The target was a PTS EIIA type-4 domain-containing protein from Erysipelotrichaceae, possibly a single domain of it.

Target sequence (residues named without a prefix): MIGILIIGHGHLPSGFKSALEVIMGNQPHVYTVDFPSTDTATELQKNLDEAYVCMKDYEHVIVFADLLSGSPFNAAIMKAMQEEKYHVFYGCNLGMLLDTAVKVSMEEDIDTILAQVSTIGKEQVGMFTASASEDDPFDD

Starting antibody Fv (heavy chain H: and light chain L:, each numbered sequentially): VH: EVKLLESGPGLVAPSESLSITCTISGFSETNHIISWIRQPPGKGLEWLGVIWFGGLTFFNSLFKSRLSITRDNSKSQVFLEMDSLQTDDTAMYYCAKLEIGDVLKYWGQGTSVTVSS VL: EIVMTQSPKFMSTSIGDRVNITCKATQNDGDPVTWYQQKPGQSPQALIFLTQFRLTGVPARFTGSGSGTDFTLTINNVKSEDLADYFCLQADFNTATFGSGTKLEIK

Co-folded model of the target and the binder:
């Protein structure tokens, strides 16, 4: 069983989960830890520890952090260096979260999922270009 | 291999401005996060500021009013500018690349700046 | 505005000794530290990140520990090549503060 943990500054993690639930319905294996301006790194760590306890029975946890720097990402790396079941990504977008949530629900192999996350994330960022195709601007 | 090289003026007169270039080479990406650090002779390290790959900057509050950090990704260069130099701004100036874990992993050799009339 | 104070400022030691270098923050915001070594005439090199983890290639005789406001770099079995200045750094995405520094000399 694979869990998903979203962490980051402000209410970005709960916002991401909210968006996932609009698109996919209830996401019981998606956990979030926000880091609002009223919290310190100590409070963040307490909230992360509570999430880790809730996720203790998952065989793997895929962690999505907003930025490669700062308290959320640093705390997640510290956890991943202590326990191999935690797999940490940074630079999260909704496209890579959707793709990962679908693959988790389909019970795909963890190594297959991990190998694709970054590539999918990069592919889900782009600029619309009306002059890119004369036949179909949405055909890719 | 990541390599960083600082290039600066060497000697600056008091009240004038400093401009230092950090040239980054030896890798294929342009998403470097670069910090500037200085070290006065015989003294410790002082963090000056950082520029993120999108051009977002943060500065040490003690220097914020005098600093500007900019980048030109097409040339793989980052620029430090400091205004209103005084003799106590004499130091070795380094650029360093921030890596995962908030580690300044790659450092330039430094460039010496002397502020003297 | 966090100040990182290192102790001792200066230490003279013998080959084979154990040394402890401490770094104390004025404020506990929960952030970890990175430890740097600067040999004479060289740029700093990172040793320990996230308070306790060695970078690749750093000898096992270097260990880091601490939490809150108090952090320690321990050098076991000091060698002649350990002659250097040592600095802690506490950083977040938008700020960083170096410790005051410790000069280690070998007798």
């Amino acid at each position: 069983m694979i869990g998903i943990l979203i962490i980051g500054h402000g209410h970005l993690p709960s916002g991401f989960k909210s968006a996932l639930e609009v698109i996919m319905g209830n996401q019981p294996h998606v956990y979030t830890v926000d880091f609002p301006s009223t919290d310190t790194a100590t409070e963040l760590q307490k909230n992360l520890d509570e999430a880790y306890v809730c996720m203790k029975d998952y065989e793997h946890v895929i962690v999505f952090a907003d930025l490669l720097s700062g308290s959320p990402f640093n705390a997640a790396i510290m956890k991943a260096m202590q326990e191999e079941k935690y797999h940490v990504f940074y630079g999260c977008n909704l496209g890579m979260l959707l793709d990962t949530a679908v693959k988790v629900s389909m019970e795909e192999d963890i190594d297959t999922i991990l190998a694709q996350v970054s590539t999918i994330g990069k592919e889900q960022v782009g600029m619309f270009t009306a002059s890119a195709s004369e036949d179909d601007p949405f055909d890719d | 291999e990541v390599k960083l090289l600082e290039s600066g003026p060497g000697l600056v007169a008091p009240s004038e401005s400093l401009s230092i270039t950090c040239t980054i080479s030896g890798f294929s990406e342009t998403n470097h996060i670069i910090s500037w650090i200085r070290q006065p002779p015989g003294k410790g390290l002082e963090w000056l500021g950082v520029i993120w790959f999108g051009g977002l900057t943060f500065f040490n509050s003690l220097f914020k009013s005098r600093l500007s950090i900019t980048r030109d990704n097409s040339k793989s260069q980052v620029f430090l500018e400091m205004d209103s130099l005084q003799t106590d701004d004499t130091a070795m100036y380094y650029c360093a690349k921030l890596e995962i874990g908030d580690v300044l992993k790659y450092w330039g050799q430094g460039t010496s700046v002397t502020v003297s009339s | 505005e966090i100040v990182m104070t290192q102790s001792p400022k200066f230490m003279s030691t013998s080959i084979g000794d154990r040394v402890n270098i401490t770094c104390k923050a004025t404020q506990n915001d929960g952030d970890p530290v990175t430890w740097y070594q600067q040999k004479p005439g060289q740029s700093p090199q990172a040793l320990i990140f996230l308070t306790q983890f060695r970078l690749t290639g750093v000898p096992a005789r270097f260990t880091g520990s601490g939490s809150g406001t108090d952090f320690t770099l321990t050098i076991n079995n000091v060698k002649s090549e350990d002659l250097a200045d040592y600095f802690c750094l506490q950083a977040d995405f938008n700020t960083a503060t170096f410790g005051s520094g410790t000069k280690l000399e070998i007798k």

All structures were computed rather than measured, as was every verdict on whether a mutation strengthened, weakened or maintained binding.

## Round 1: L:Leu50

The L:p.Leu50Phe change in CDR-L2 was predicted to hurt binding severely. The leucine had packed against Asn74, Ile77 and Met78 on a target helix, whereas the mutant could not be placed on the target with any confidence. A rigid aromatic ring may have been too bulky for this site. The starting design remained the parent sequence.

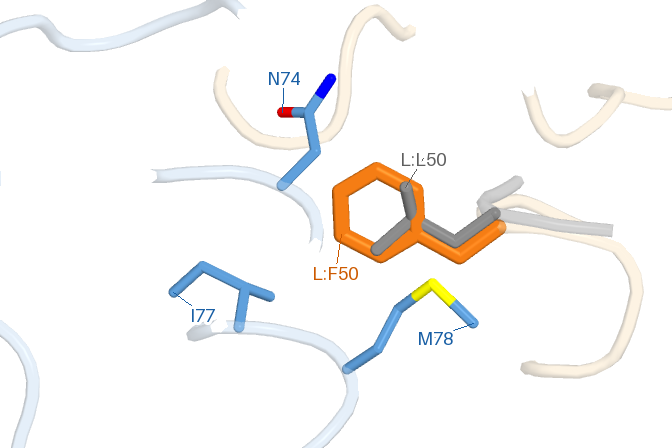
L:p.Leu50Phe beside Asn74, Ile77 and Met78, with the old side chain gray, the new one orange and target residues blue. Only one of the repeated predictions is pictured each time, with dashes for its possible hydrogen bonds; the description keeps to bonds found in a majority of the models.

## Round 2: L:Gly30 and L:Phe93

Together, L:p.Gly30Ile and L:p.Phe93Ile made the binder superior to the parent sequence in predicted binding. In CDR-L3, L:Phe93 had rested on Ser69, and the isoleucine reached His9 and Gly70 as well. In CDR-L1, L:Gly30 had grazed Ala41 and Thr42, while its replacement found no stable contact. L:Asp29 lost a backbone hydrogen bond with Ala41, and L:Phe53 left Met78. A branched side chain may have fitted the Ser69 loop better, but neither mutation could be credited alone. Both were carried forward.

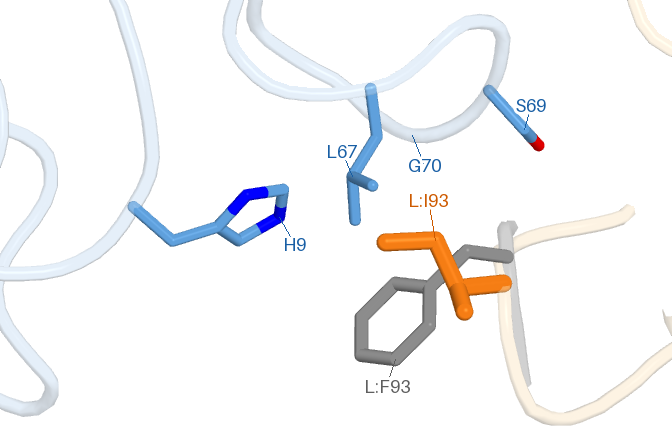
L:p.Phe93Ile with the target's His9, Leu67, Ser69 and Gly70.

## Round 3: L:Asp29 and L:Phe49

In the modelling, L:p.Asp29Ser with L:p.Phe49Ser appeared to compromise binding greatly. L:Asp29 had lain against Thr40, but serine only brushed Ala41. The framework residue L:Phe49 had covered Met81, which serine did not hold. L:Leu50 also lost Asn74, although L:Ile93 gained Leu67. Shortening both side chains probably removed useful packing, in shares that could not be separated. The pair was discarded.

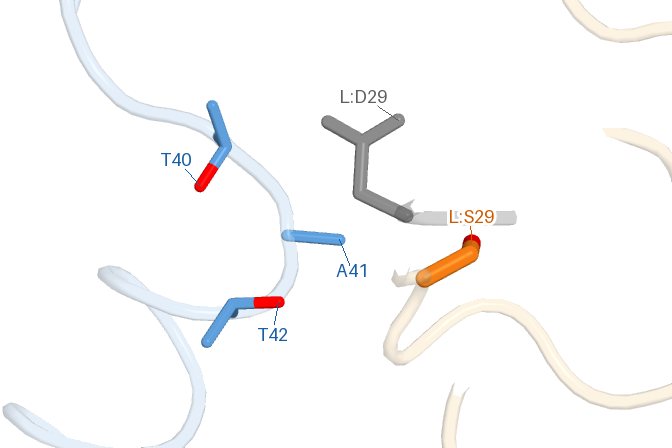
L:p.Asp29Ser with the target's Thr40, Ala41 and Thr42.

## Round 4: L:Phe53

The L:p.Phe53Leu change in CDR-L2 was expected to hurt binding. Leucine packed on Met81 just as phenylalanine had, but the nearby L:Phe49 lost its own contact with that residue. Aromatic rings pack well against methionine, and the two may have enclosed Met81 together in a way that leucine could not support. Phenylalanine was retained.

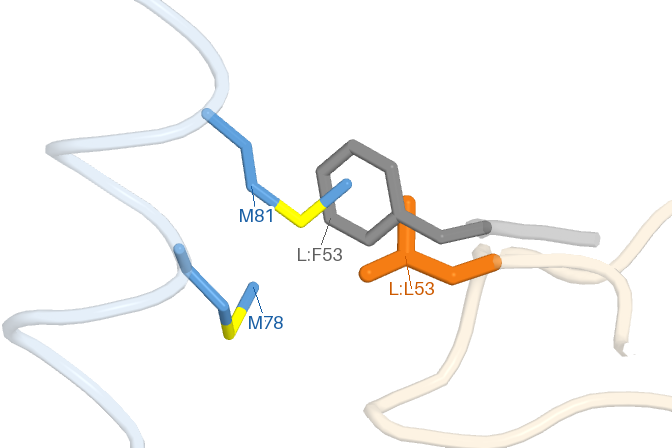
L:p.Phe53Leu with the target's Met78 and Met81.

## Round 5: L:Pro32

By prediction, L:p.Pro32Gln in CDR-L1 made the binder superior to the parent sequence. Proline had packed on Met78, whereas glutamine only skimmed Asn74, so the gains lay elsewhere. L:Asp29 formed a hydrogen bond to Thr42, L:Phe53 regained Met78, and H:Ile100 in CDR-H3 reached Leu68. Proline restricts the backbone, and its removal may have let the loop and its neighbours settle more favorably. The mutation joined the parent sequence.

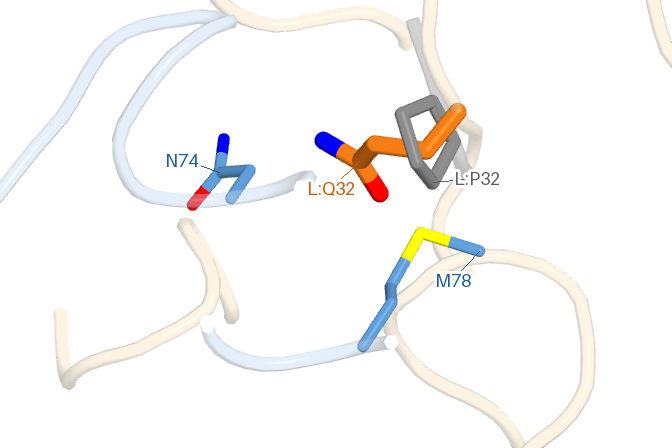
L:p.Pro32Gln with the target's Asn74 and Met78.

## Round 6: L:Phe53

Computationally, L:p.Phe53Arg appeared to compromise binding. The ring had spanned Met78 and Met81, but arginine kept only Met81. L:Leu50 picked up Met81, while H:Ile100 lost Leu68. With both leucine and arginine faring worse, this methionine surface seemed to prefer a broad aromatic face to an aliphatic or charged chain. The parent sequence was unchanged.

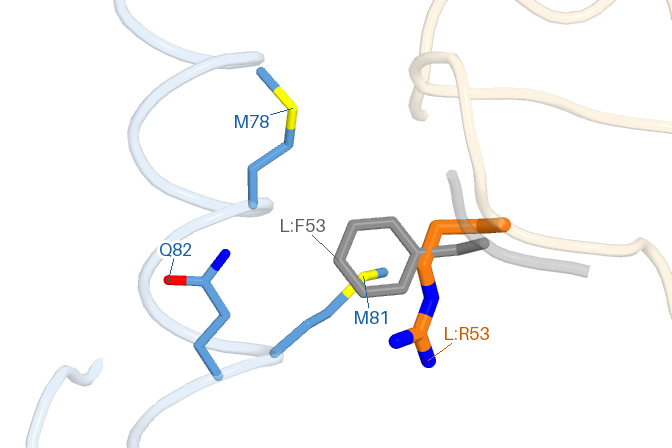
L:p.Phe53Arg with the target's Met78, Met81 and Gln82.

## Round 7: L:Asp29

The L:p.Asp29Asn change was predicted to hurt binding. Both residues formed a hydrogen bond to Thr42, so the contacts did not explain the result. One possibility was that the negative charge mattered, since a carboxylate generally accepts hydrogen bonds more strongly than an amide of similar size. Aspartate stayed.

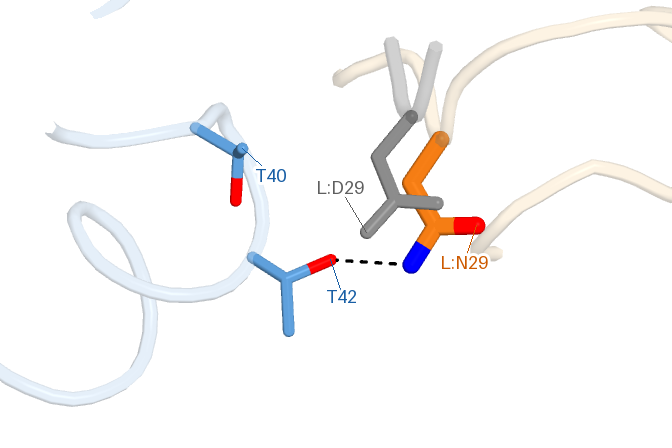
L:p.Asp29Asn with the target's Thr40 and Thr42.

## Round 8: L:Ile93

In terms of modelled binding, L:p.Ile93Ser made the binder far inferior to the parent sequence. Isoleucine had been packing against Leu67, Ser69 and Gly70, whereas serine made only glancing contact with Ser69 and Gly70. H:Ile100 lost Leu68, and a new hydrogen bond from H:Asp102 to the Gly70 backbone did not compensate. This target loop apparently needed nonpolar bulk against it, and the mutation was dropped.

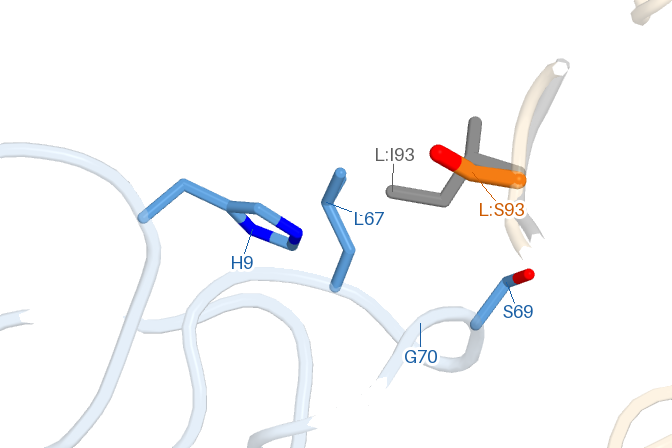
L:p.Ile93Ser with the target's His9, Leu67, Ser69 and Gly70.

## Round 9: L:Ile30

In the predictions, L:p.Ile30Val appeared to be neutral. Either side chain merely brushed Ala41. The position seemed to lie at the rim of the interface, where trimming a carbon from a branched side chain cost little. The parent sequence kept its isoleucine.

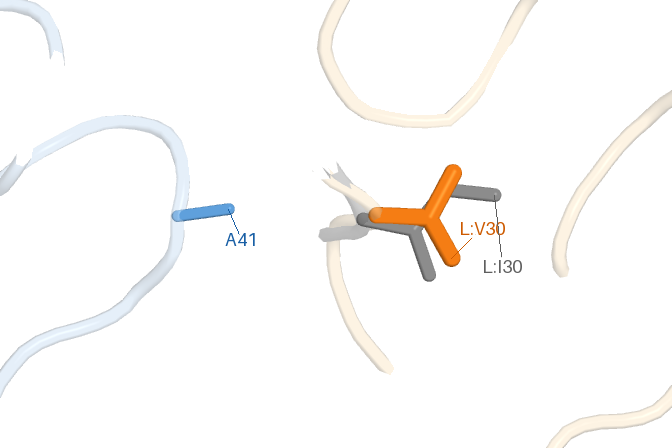
L:p.Ile30Val with the target's Ala41.

## Round 10: L:Phe49

The L:p.Phe49Val change was computed to hurt binding. Valine failed to maintain the contact with Met81, as serine had in round 3, and H:Ile100 lost Leu68. Being hydrophobic was apparently not enough, since the side chain also had to reach the methionine from the framework. The mutation was not kept.

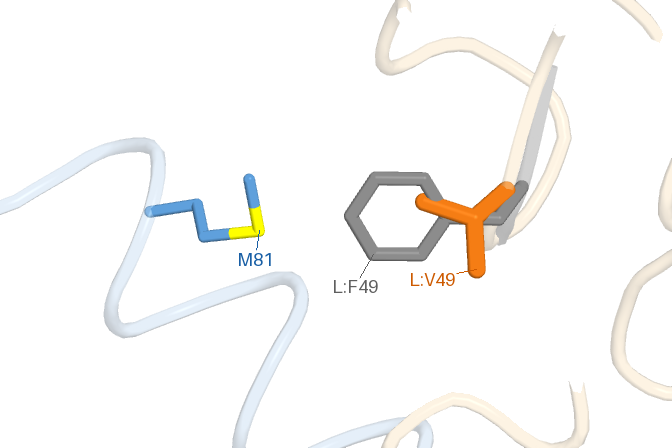
L:p.Phe49Val with the target's Met81.

## Round 11: H:Asp102

For expected binding, H:p.Asp102Gln in CDR-H3 left the binder inferior to the parent sequence. Aspartate had formed hydrogen bonds to both Ser69 and Asn74. Glutamine lay against Ser69 and bonded to its backbone, but let go of Asn74. L:Asp31 gained a hydrogen bond to Asn74, while L:Ile93 lost Ser69. The short carboxylate probably bridged the target's loop and helix better than the longer, neutral amide, and it was retained.

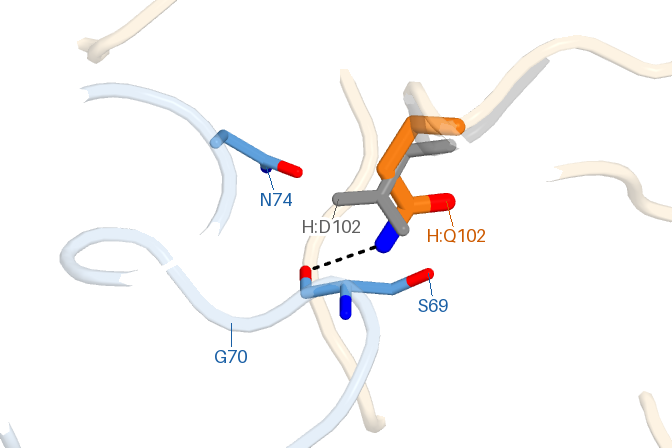
H:p.Asp102Gln with the target's Ser69, Gly70 and Asn74.

## Round 12: L:Ile30 and L:Asp31

As modelled, L:p.Ile30Gln with L:p.Asp31Ser appeared to compromise binding. Glutamine grazed Ala41 much as isoleucine had. L:Asp31 had both packed on Ser71 and formed a hydrogen bond to it, whereas serine only skimmed Ala41 and Ser71. L:Asp29 lost its bond to Thr42, and H:Ile100 lost Leu68, although L:Gln32 reached Met78 and H:Asp102 bonded to the Gly70 backbone. Reduced contact from L:Ser31 was a plausible cause, but the mutations were not tested separately. Neither was adopted.

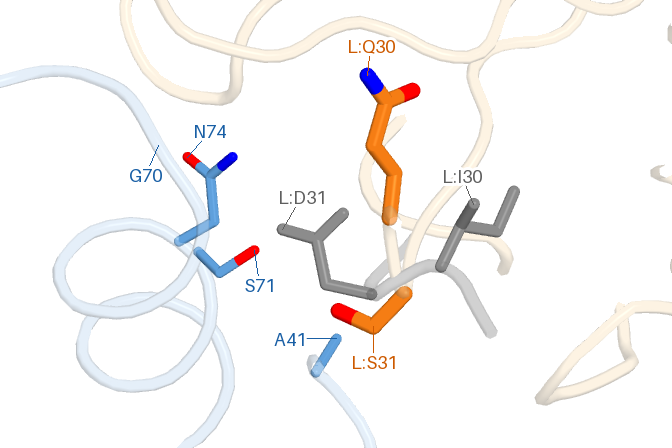
L:p.Asp31Ser and L:p.Ile30Gln with the target's Ala41, Gly70, Ser71 and Asn74.

## Round 13: L:Asp29

The L:p.Asp29Val change was predicted to hurt binding. Valine could not form the side-chain hydrogen bond to Thr42 and had no lasting contact with the target. The loop seemed to shift: L:Asn28 packed on Ala41 and took over the bond to Thr42, L:Ile30 met Leu44, and L:Asp31 lost its hold on Ser71. Taken with the asparagine result, this suggested a preference for aspartate itself, which stayed in place.

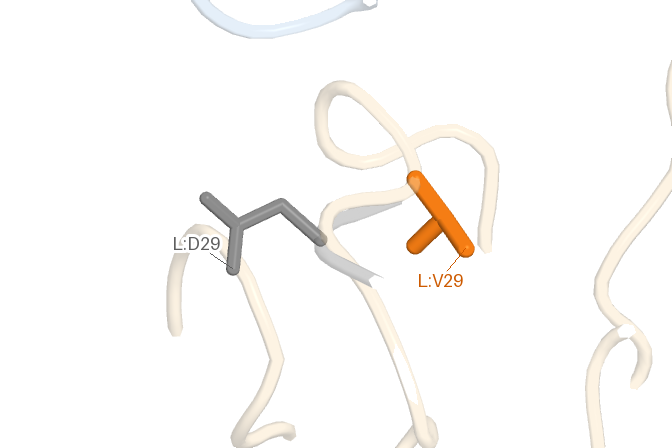
L:p.Asp29Val, with the old binder laid onto the new pose and no target residue close enough to be drawn.

## Round 14: L:Asp31

In terms of computed binding, L:p.Asp31Leu made the binder superior to the parent sequence. Aspartate had engaged only Ser71. Leucine gave up that hydrogen bond but packed along the helix on Ser71, Asn74, Ala75 and Met78, and L:Asp29 gained hydrogen bonds to the backbone of Ala41 and Thr42. The site apparently rewarded nonpolar coverage more than a polar bond, which also fitted the result with the small serine in round 12. The mutation was carried forward.

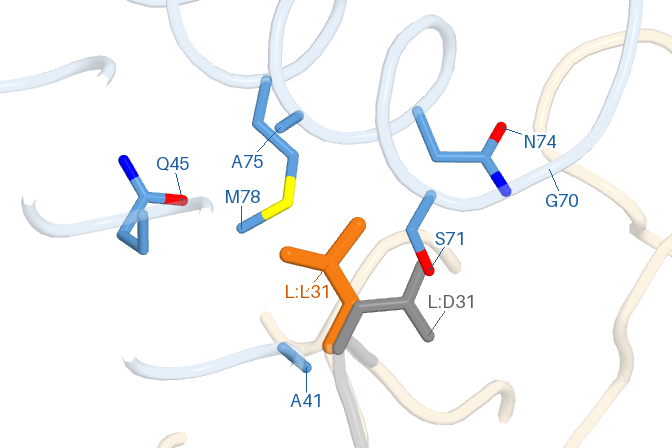
L:p.Asp31Leu with the target's Ala41, Gln45, Gly70, Ser71, Asn74, Ala75 and Met78.

## Round 15: H:Ile33

In the calculations, H:p.Ile33Phe in CDR-H1 appeared to be neutral. Isoleucine had only just reached Leu68, while phenylalanine packed against it. L:Asp29 also packed on Thr42, and L:Asp92 formed a hydrogen bond to Ser71. The added contacts did not explain the unchanged outcome, though H:Ile100 already covered Leu68 and may have left little to gain. The parent sequence stood.

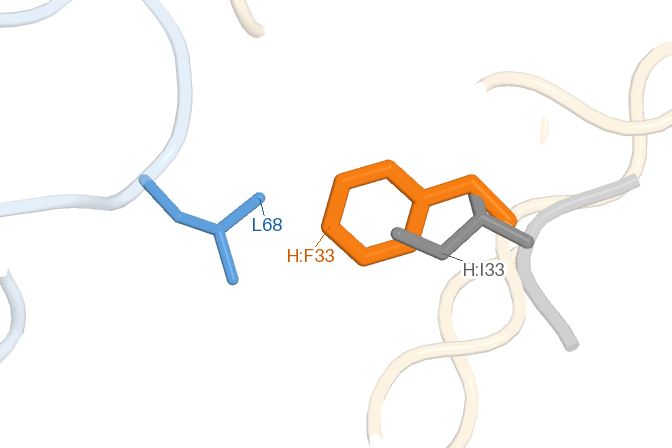
H:p.Ile33Phe with the target's Leu68.

## The resulting design

The best design emerged from round 14 and carried L:p.Gly30Ile, L:p.Asp31Leu, L:p.Pro32Gln and L:p.Phe93Ile. It was predicted to bind far better than the starting antibody, with a confidently modelled interface.

Final sequence: VH: EVKLLESGPGLVAPSESLSITCTISGFSETNHIISWIRQPPGKGLEWLGVIWFGGLTFFNSLFKSRLSITRDNSKSQVFLEMDSLQTDDTAMYYCAKLEIGDVLKYWGQGTSVTVSS VL: EIVMTQSPKFMSTSIGDRVNITCKATQNDILQVTWYQQKPGQSPQALIFLTQFRLTGVPARFTGSGSGTDFTLTINNVKSEDLADYFCLQADINTATFGSGTKLEIK

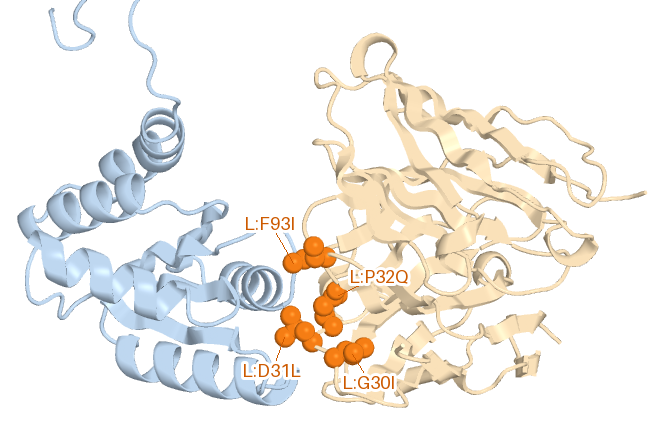
The whole final complex, with the target pale blue, the binder pale orange and side chains that differ from the start as orange spheres.

The predictions favored nonpolar coverage of the target helix from Ser71 to Gln82. This came from leucine at L:31 against Ser71, Asn74, Ala75 and Met78, and leucine at L:50 against Asn74, Ile77 and Met78. Phenylalanines at L:49 and L:53 covered Met81, with the latter extending to Met78 and Gln82. On the adjoining loop, the models favored isoleucine at L:93 against Ser69 and Gly70. H:Trp52 on Ser69 and H:Ile100 on Leu68 and Phe73 completed the packing, though neither was varied.

The preferred polar anchors were aspartates, with H:Asp102 bridging Ser69 and Asn74, and L:Asp29 holding Thr42 and the backbone of Ala41 and Thr42. Glutamine was favored over proline at L:32, while L:30 and H:33 each tolerated the hydrophobic alternative tried alone there.

The predictions argued against enlarging L:Leu50 to phenylalanine, removing either ring beside Met81, shrinking L:Ile93 to serine, or replacing the anchoring aspartates, even with amides.